# Substitutions in a minibinder against ribosomal protein uL23

The starting design is a 73-residue, arginine-rich minibinder with two helices. The prediction finds no reliable way to seat it on its target, the large ribosomal subunit protein uL23 of placental mammals. All structures and effects on binding described here come from a prediction model, not from laboratory measurement.

Target sequence: MAPKAKKEALAPPKAEAKAKALKAKKVVLKGIAPRRSKLDHCAIIKFPLTTESAMKKIEDNNTLVFIVDVKANKHQIKQAVKKLYAIDVAKVNTLIRPDGEKKAYVRLAPDHDALGVANKIGII

Starting design: RRRELRRLERRIREYEIFIRNIRIKIRIALREYRRSGGSEEAMEILRILRRFERMYIRKLRKLIREYRRALAA

The two are predicted to dock like this:
Amino acid sequence: MAPKAKKEALAPPKAEAKAKALKAKKVVLKGIAPRRSKLDHCAIIKFPLTTESAMKKIEDNNTLVFIVDVKANKHQIKQAVKKLYAIDVAKVNTLIRPDGEKKAYVRLAPDHDALGVANKIGII
Amino acid sequence: RRRELRRLERRIREYEIFIRNIRIKIRIALREYRRSGGSEEAMEILRILRRFERMYIRKLRKLIREYRRALAA
């Protein structure tokens, strides 16, 4: 009778719609969730934040904000960012959130423009 | 003075390109938002893109003011 409604409601349209949504988010945020690496440096930097406060830090303080491995210290974070993105880092400050995630505020050297670097590394 | 002017000109062109590119991305994201029936994921992407567009425009205006000051000196 109407077995085609069953086919229309089934996995291929749902999977395709889900893949399209992921693709659109990936096009915009492609560099935000870096590919998981088996190397220690890539494992330290989990992903950049694009919250309102993080975007303000980019604009006002020449600073990129990342979620990082909670076990990573400032030195490890500084070296990981330098190696992963080939940028000079002036200072790293860290904060452990109540939810247990570690935030890293990575201030770039004055000759690097964080807003321009965010574009280069694909945060948007 | 010439070195500073050339540096400012280069940065102005870079931000003009950033703005052009992000406007293309905004058009694509708006199309996806309409096709998805207004999904929250698509709205979040639009919000992020619009915030970066505003930041690029603000930076460009600042660079143009600096450039004009450097010309007047």
């Amino acid at each position: 009778m109407a077995p085609k409604a069953k086919k229309e409601a089934l996995a291929p349209p749902k999977a395709e719609a889900k893949a399209k949504a992921l693709k659109a988010k990936k096009v915009v945020l492609k560099g935000i969730a870096p590919r998981r690496s088996k190397l220690d440096h890539c494992a330290i930097i989990k992903f950049p934040l694009t919250t309102e406060s993080a975007m303000k830090k980019i604009e006002d303080n020449n600073t990129l904000v990342f979620i990082v491995d909670v076990k990573a210290n400032k030195h490890q974070i500084k070296q990981a960012v330098k190696k992963l993105y080939a940028i000079d880092v002036a200072k790293v400050n860290t904060l452990i959130r109540p939810d247990g995630e570690k935030k890293a505020y990575v201030r770039l050297a004055p000759d690097h423009d964080a807003l321009g670097v965010a574009n280069k590394i694909g945060i948007i | 003075r010439r070195r500073e002017l050339r540096r400012l000109e280069r940065r102005i062109r870079e931000y003009e390109i950033f703005i052009r590119n992000i406007r293309i991305k905004i058009r694509i994201a708006l199309r996806e938002y309409r096709r998805s029936g207004g999904s929250e994921e698509a709205m979040e992407i639009l919000r992020i893109l619009r915030r970066f567009e505003r930041m690029y425009i603000r930076k460009l205006r600042k660079l143009i003011r600096e450039y004009r000051r450097a010309l007047a000196a």

## 1. p.Ile48Val

Binder Ile48, in helix 2, has no assignable contacts while the pose is uncertain. Shortening it to valine leaves the design about level by the score. The binder remains unplaced, and the substitution is not kept.

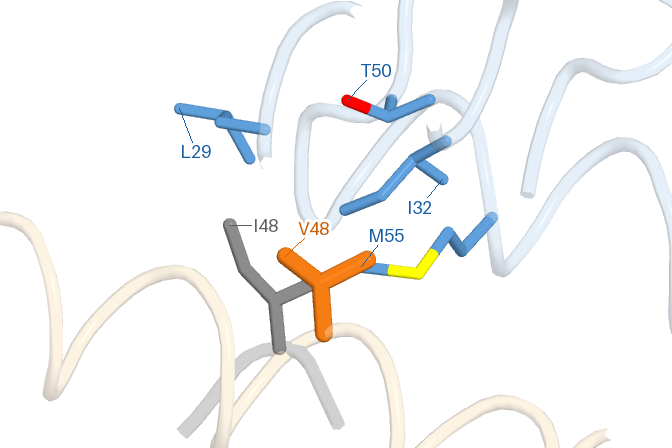
p.Ile48Val with target Leu29, Ile32, Thr50 and Met55; in the close-ups the old side chain is gray, the new one orange and target residues blue. The close-ups each come from a single predicted structure, whose polar contacts are dashed; some don't hold up in repeat predictions, and the text doesn't count them.

## 2. p.Lys25His

Histidine replaces binder Lys25, a helix 1 residue with no established partner. The result is a predicted loss. A long cation gives way to a mostly neutral ring, but without a dependable pose the cause is unclear.

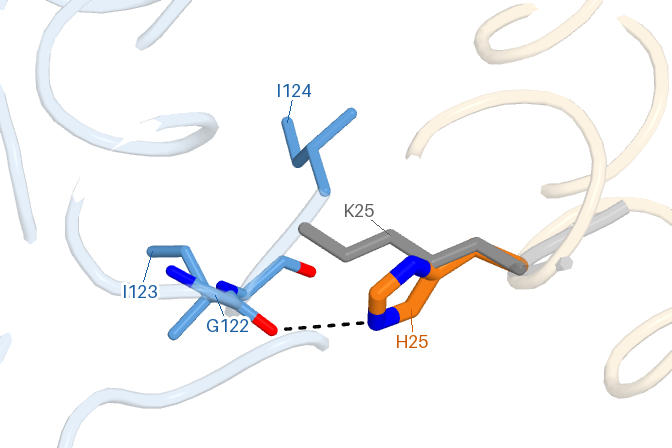
p.Lys25His with target Gly122, Ile123 and Ile124, the old binder overlaid on the new pose.

## 3. p.Arg51His

The same kind of exchange is made at binder Arg51 in helix 2, whose contacts are also unknown. This design underperforms in silico. Its placement stays uncertain, so no particular interaction can be blamed.

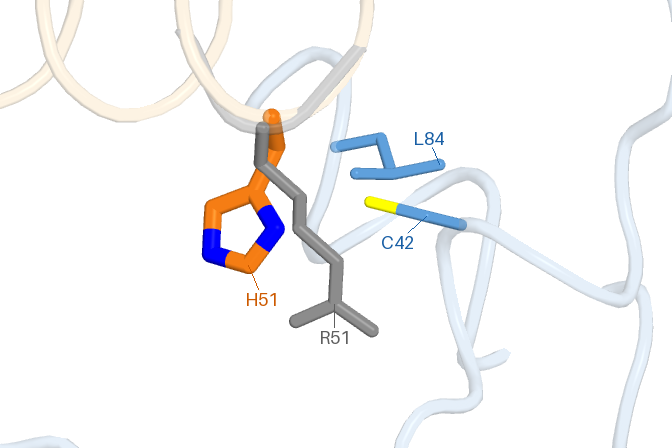
p.Arg51His with target Cys42 and Leu84, the old binder overlaid on the new pose.

## 4. p.Lys25Met/p.Arg47Phe

Two basic binder residues without defined contacts, one in each helix, become hydrophobic. The design is expected to be a weaker binder. No reliable pose emerges, and the two effects cannot be separated.

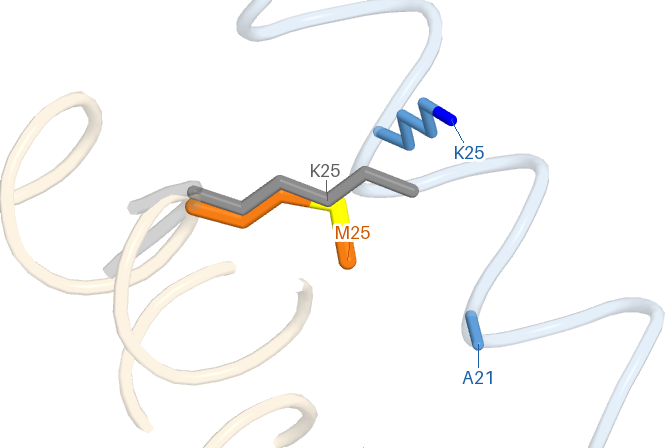
p.Lys25Met with target Ala21 and Lys25, the old binder overlaid on the new pose.

## 5. p.Tyr15Arg

Binder Tyr15 in helix 1, with no known partner so far, trades its aromatic ring for a positive charge. The variant is inferior by the score. It too lacks a settled position, and the starting sequence remains the best design so far.

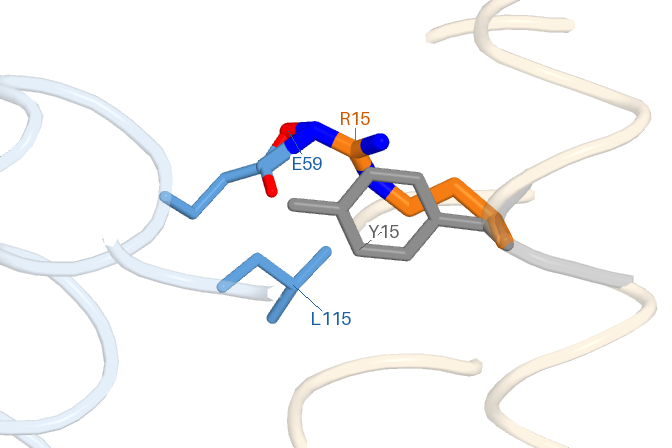
p.Tyr15Arg with target Glu59 and Leu115, the old binder overlaid on the new pose.

## 6. p.Arg11Gln

Neutral glutamine replaces binder Arg11 in helix 1, whose contacts are likewise undefined. This brings a predicted gain and is carried forward. The binder now takes a definite pose, yet Gln11 makes no consistent contact with the target. Removing a charge from a very basic binder may ease its approach to a lysine-rich target, but the contacts do not explain the result.

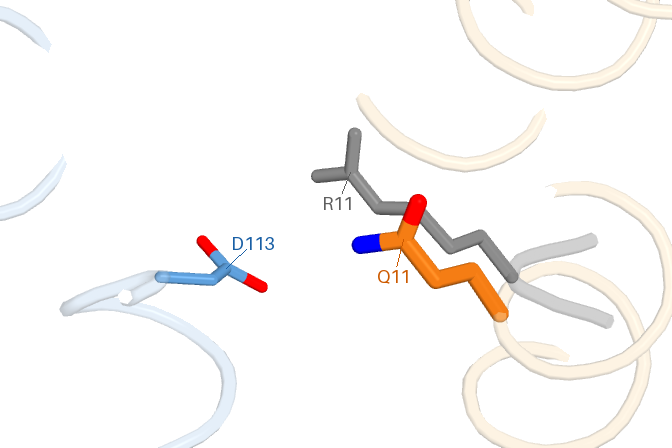
p.Arg11Gln with target Asp113.

## 7. p.Lys25Leu

In the best design so far, binder Lys25 only grazes Ile124, the target's last residue. Leucine here causes a large predicted loss. The pose becomes unreliable again. Histidine, methionine and leucine all lack the lysine's charged tip, which suggests that it matters more than the light contact implies.

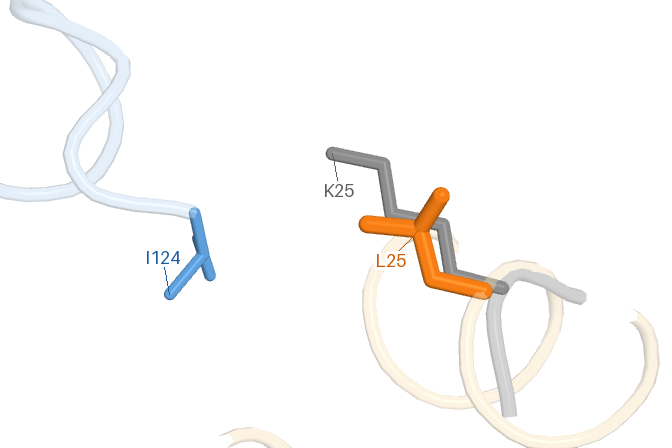
p.Lys25Leu with target Ile124, the variant overlaid on the earlier pose.

## 8. p.Ile48Val/p.Met55Phe

Both positions lie in helix 2: binder Ile48 rests against target Thr50 and Met55, and binder Met55 against target Met55, Glu59 and Leu115. The pair underperforms badly in silico. The binder loses its defined placement. A rigid ring may fit poorly where flexible methionine lay, though the smaller valine could also contribute.

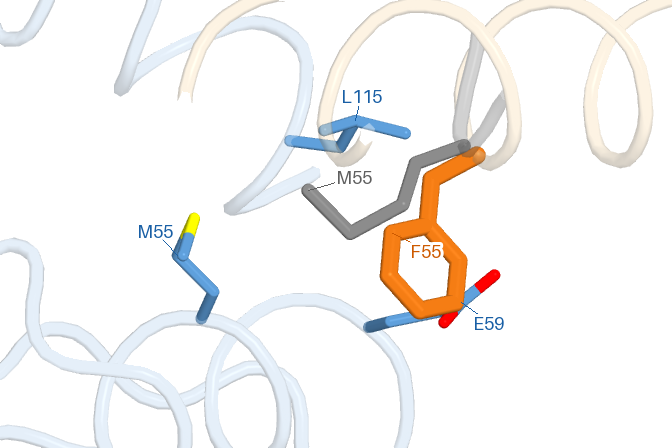
p.Met55Phe with target Met55, Glu59 and Leu115, the variant overlaid on the earlier pose.

## 9. p.Phe52Tyr

Binder Phe52 in helix 2 nestles among target Met55, Ile58, Leu115, Ile123 and Ile124. With a hydroxyl added to its ring, the design is expected to be a weaker binder. The pose is no longer reliable, probably because this hydrophobic pocket offers a polar group little room and no good partner.

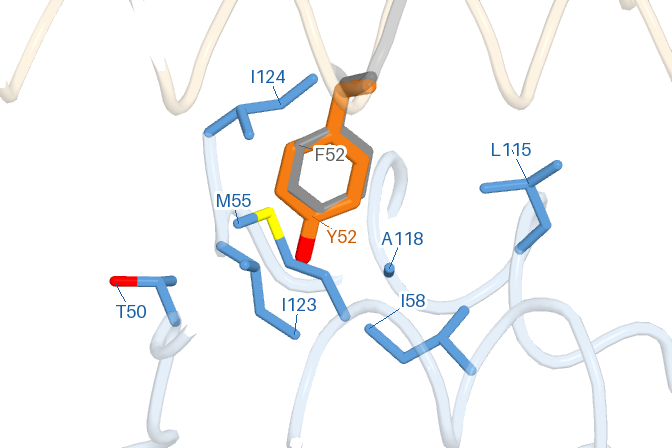
p.Phe52Tyr with target Met55, Ile58, Leu115, Ile123 and Ile124, the variant overlaid on the earlier pose.

## 10. p.Arg51Leu

Binder Arg51 now forms a salt bridge with target Glu52 and leans on target Met55. The leucine variant is far inferior by the score. It cannot be placed with confidence. Leucine, like histidine earlier, lacks arginine's reach and firm charge, so the salt bridge is a likely anchor.

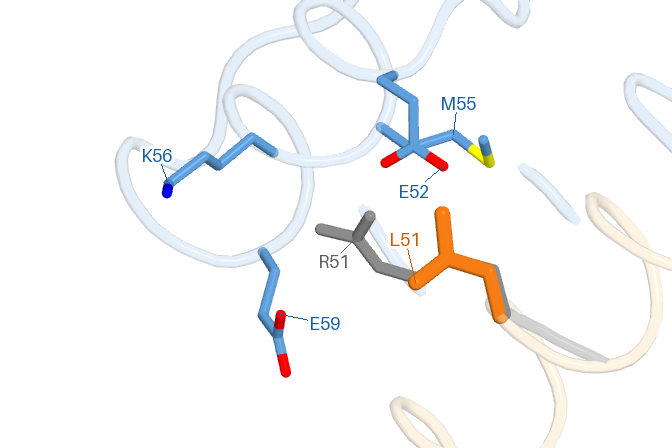
p.Arg51Leu with target Glu52 and Met55, the variant overlaid on the earlier pose.

## 11. p.Phe18Tyr/p.Ala42Trp

Binder Phe18 in helix 1 lies against target Gly116 and Asn119, while Ala42 in helix 2 has no lasting contact. The design outperforms the best design so far in silico, and both substitutions are kept.

Tyr18 touches target Asn119, and Trp42 reaches target Lys25 and Val28. Binder Ile28 and Ala29 also meet target Val28, and binder Glu32 meets target Ala24. The wider interface may account for the gain, but neither substitution can be credited alone.

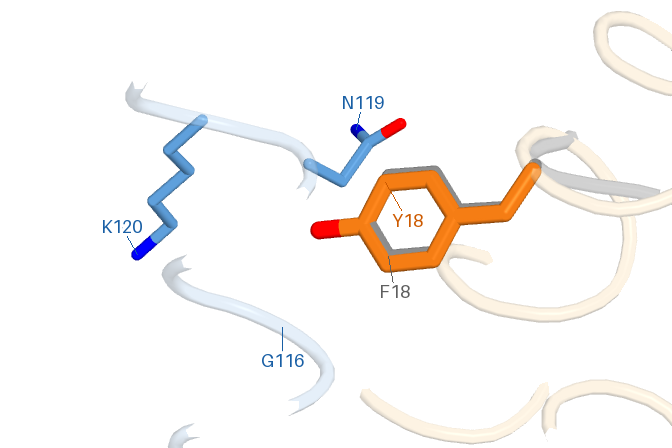
p.Phe18Tyr with target Gly116, Asn119 and Lys120, the old binder overlaid on the new pose.

## 12. p.Glu41Ser/p.Ile48Met

In helix 2, binder Glu41 forms a salt bridge with target Lys25, and Ile48 contacts target Thr50. Replacing both gives a predicted loss. Met48 touches target Thr50 and Met55, but Ser41 holds no partner, and the contacts of binder Ile28, Ala29 and Glu32 disappear. The missing salt bridge is a plausible cause, although it is not tested alone.

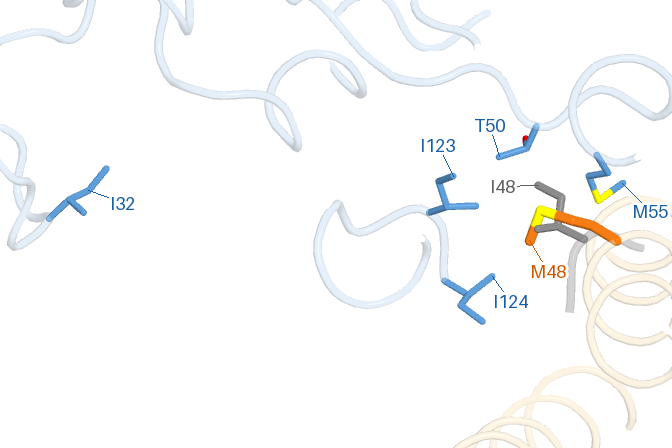
p.Ile48Met with target Ile32, Thr50, Met55, Ile123 and Ile124.

## 13. p.Met55His/p.Tyr56Val

Binder Met55 covers target Glu59 and Leu115, and its neighbour Tyr56 covers target Leu115 and Ile124. This design is expected to be a much weaker binder. No dependable pose survives. A more polar residue beside a much smaller one probably leaves the hydrophobic patch around target Leu115 poorly covered.

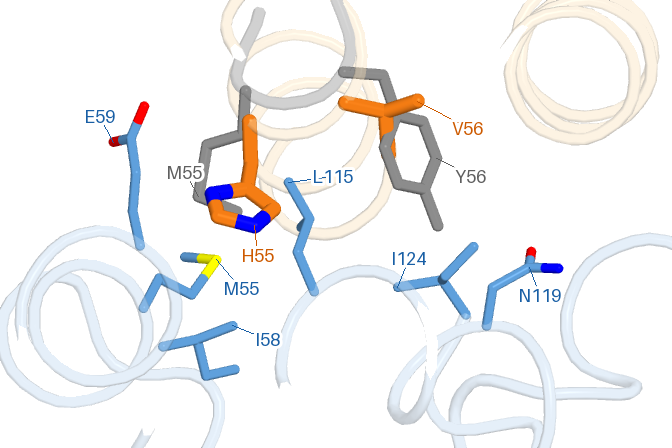
p.Met55His/p.Tyr56Val with target Met55, Glu59, Leu115 and Ile124, the variant overlaid on the earlier pose.

## 14. p.Lys62Arg

Binder Lys62, further along helix 2, has no regular target partner. Arginine makes essentially no predicted difference and is not retained. It brushes target Glu59, as might be expected of a conservative change at the rim. Elsewhere, binder Lys25 gains target Val28, binder Arg35 nears the like-charged target Lys20, and binder Ala29 and Leu49 lose contact with target Val28 and Ile32, respectively.

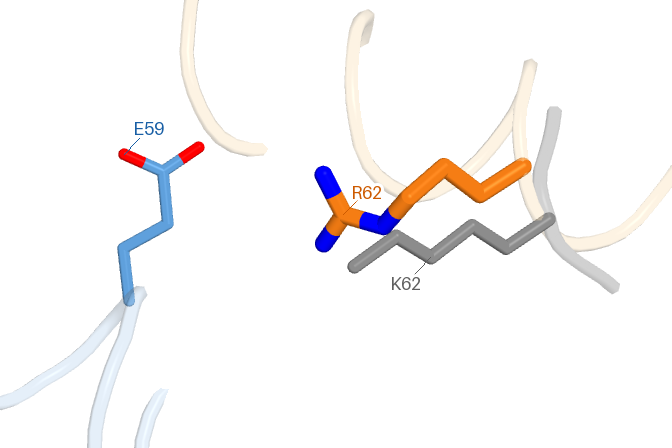
p.Lys62Arg with target Glu59.

## 15. p.Ile28Met/p.Tyr56Met

Methionine replaces binder Ile28 in helix 1, which touches target Ala24 and Val28, and Tyr56, which touches target Leu115 and Ile124. The combination underperforms in silico.

Met28 finds no stable partner, and Met56 keeps target Leu115 but exchanges Ile124 for Asn119. Binder Phe52 and Met55 gain target Ile58, while the Ala29 and Glu32 contacts and the Glu41 salt bridge go. As with valine, losing the broad ring at position 56 may be costly, but neither variant isolates it.

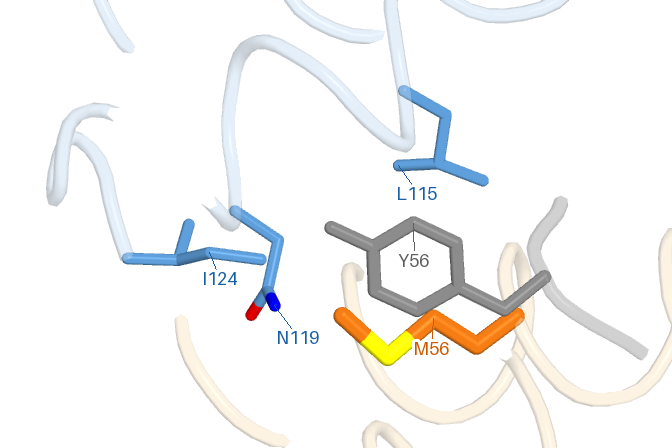
p.Tyr56Met with target Leu115, Asn119 and Ile124.

## 16. p.Ile45Arg

Binder Ile45 in helix 2 sits against target Leu29. With arginine there, the design is superior by the score and becomes the best design so far.

Arg45 hydrogen-bonds to the backbone of target Ile123 and Ile124 and lies along Ile124. Binder Leu49 also gains target Ile124, and Tyr56 bonds to the backbone of target Leu115. A long, positive donor suits the exposed oxygens at a chain's C-terminus, which likely explains the gain. Binder Ile28, Ala29 and Glu32 lose their contacts, so these appear dispensable.

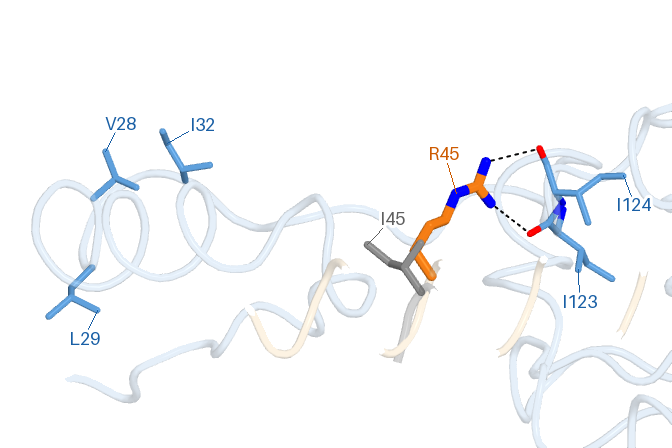
p.Ile45Arg with target Val28, Leu29, Ile32, Ile123 and Ile124.

## 17. p.Tyr18Phe/p.Ile48Val

Binder Tyr18 now rests on target Gly116 and hydrogen-bonds to its backbone, while Ile48 contacts target Thr50. Trimming both side chains produces a large predicted loss.

Phe18 touches target Gly116 and Asn119 without the hydrogen bond. Val48 still meets target Thr50 and binder Phe52 gains target Ile58, but binder Arg47 loses its bond to the Thr50 backbone. Either lost bond could matter. Valine alone was neutral only in a binder with no settled pose, so it cannot be excluded as a cause.

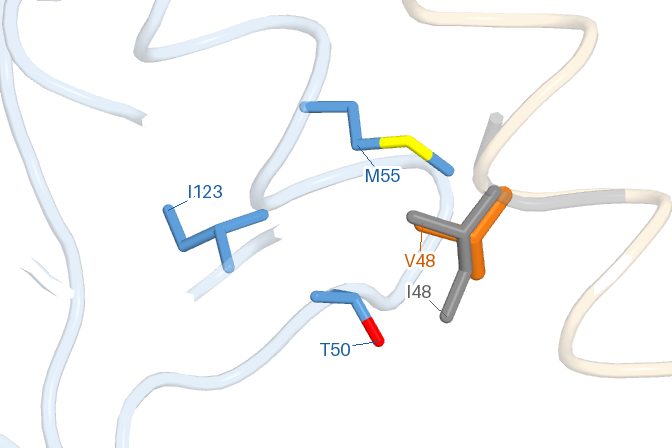
p.Ile48Val with target Thr50, Met55 and Ile123.

## The final design and what the target favors

The best design overall is design 16, carrying p.Arg11Gln/p.Phe18Tyr/p.Ala42Trp/p.Ile45Arg. It far outperforms the starting design in silico, and its interface is predicted with confidence.

Final design: RRRELRRLERQIREYEIYIRNIRIKIRIALREYRRSGGSEEWMERLRILRRFERMYIRKLRKLIREYRRALAA

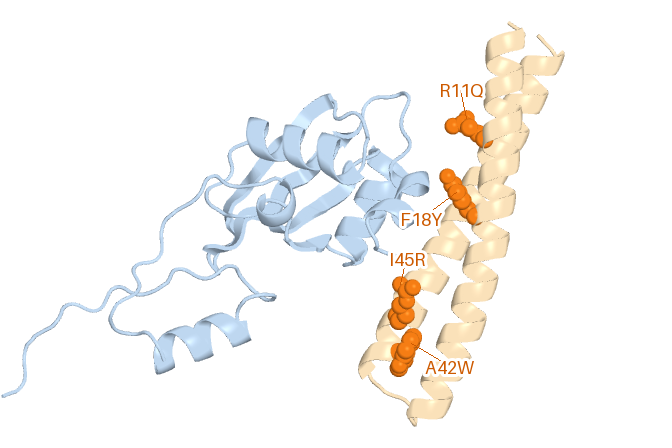
The final complex, with the target pale blue, the binder pale orange and side chains that differ from the start as orange spheres.

The predictions favor a hydrophobic core over target Met55, Leu115, Ala118, Ile123 and Ile124. Binder Phe52 fills its centre, supported by Ile22, Ile48, Leu49, the flexible Met55 and the broad ring of Tyr56.

Around this core, they favor long basic side chains and hydrogen-bond donors. Binder Arg47 and Arg51 pair with target Glu52, and Arg58 with target Glu59. Binder Arg45 and Lys25 hold the target's C-terminal backbone, with Lys25 also bonding to target Asn119. Binder Tyr15, Tyr18 and Tyr56 combine packing with hydrogen bonds, to target Asp113 and the backbones of Gly116 and Leu115, respectively. Away from the contacts, glutamine is preferred to arginine at binder position 11.

The predictions argue against a hydroxyl on binder Phe52, arginine in place of Tyr15, and loss of the charge at Lys25 or Arg51. Replacing binder Ile48, Met55 or Tyr56, or removing the Tyr18 hydroxyl, also looks unfavorable, though those losses arise only in paired substitutions.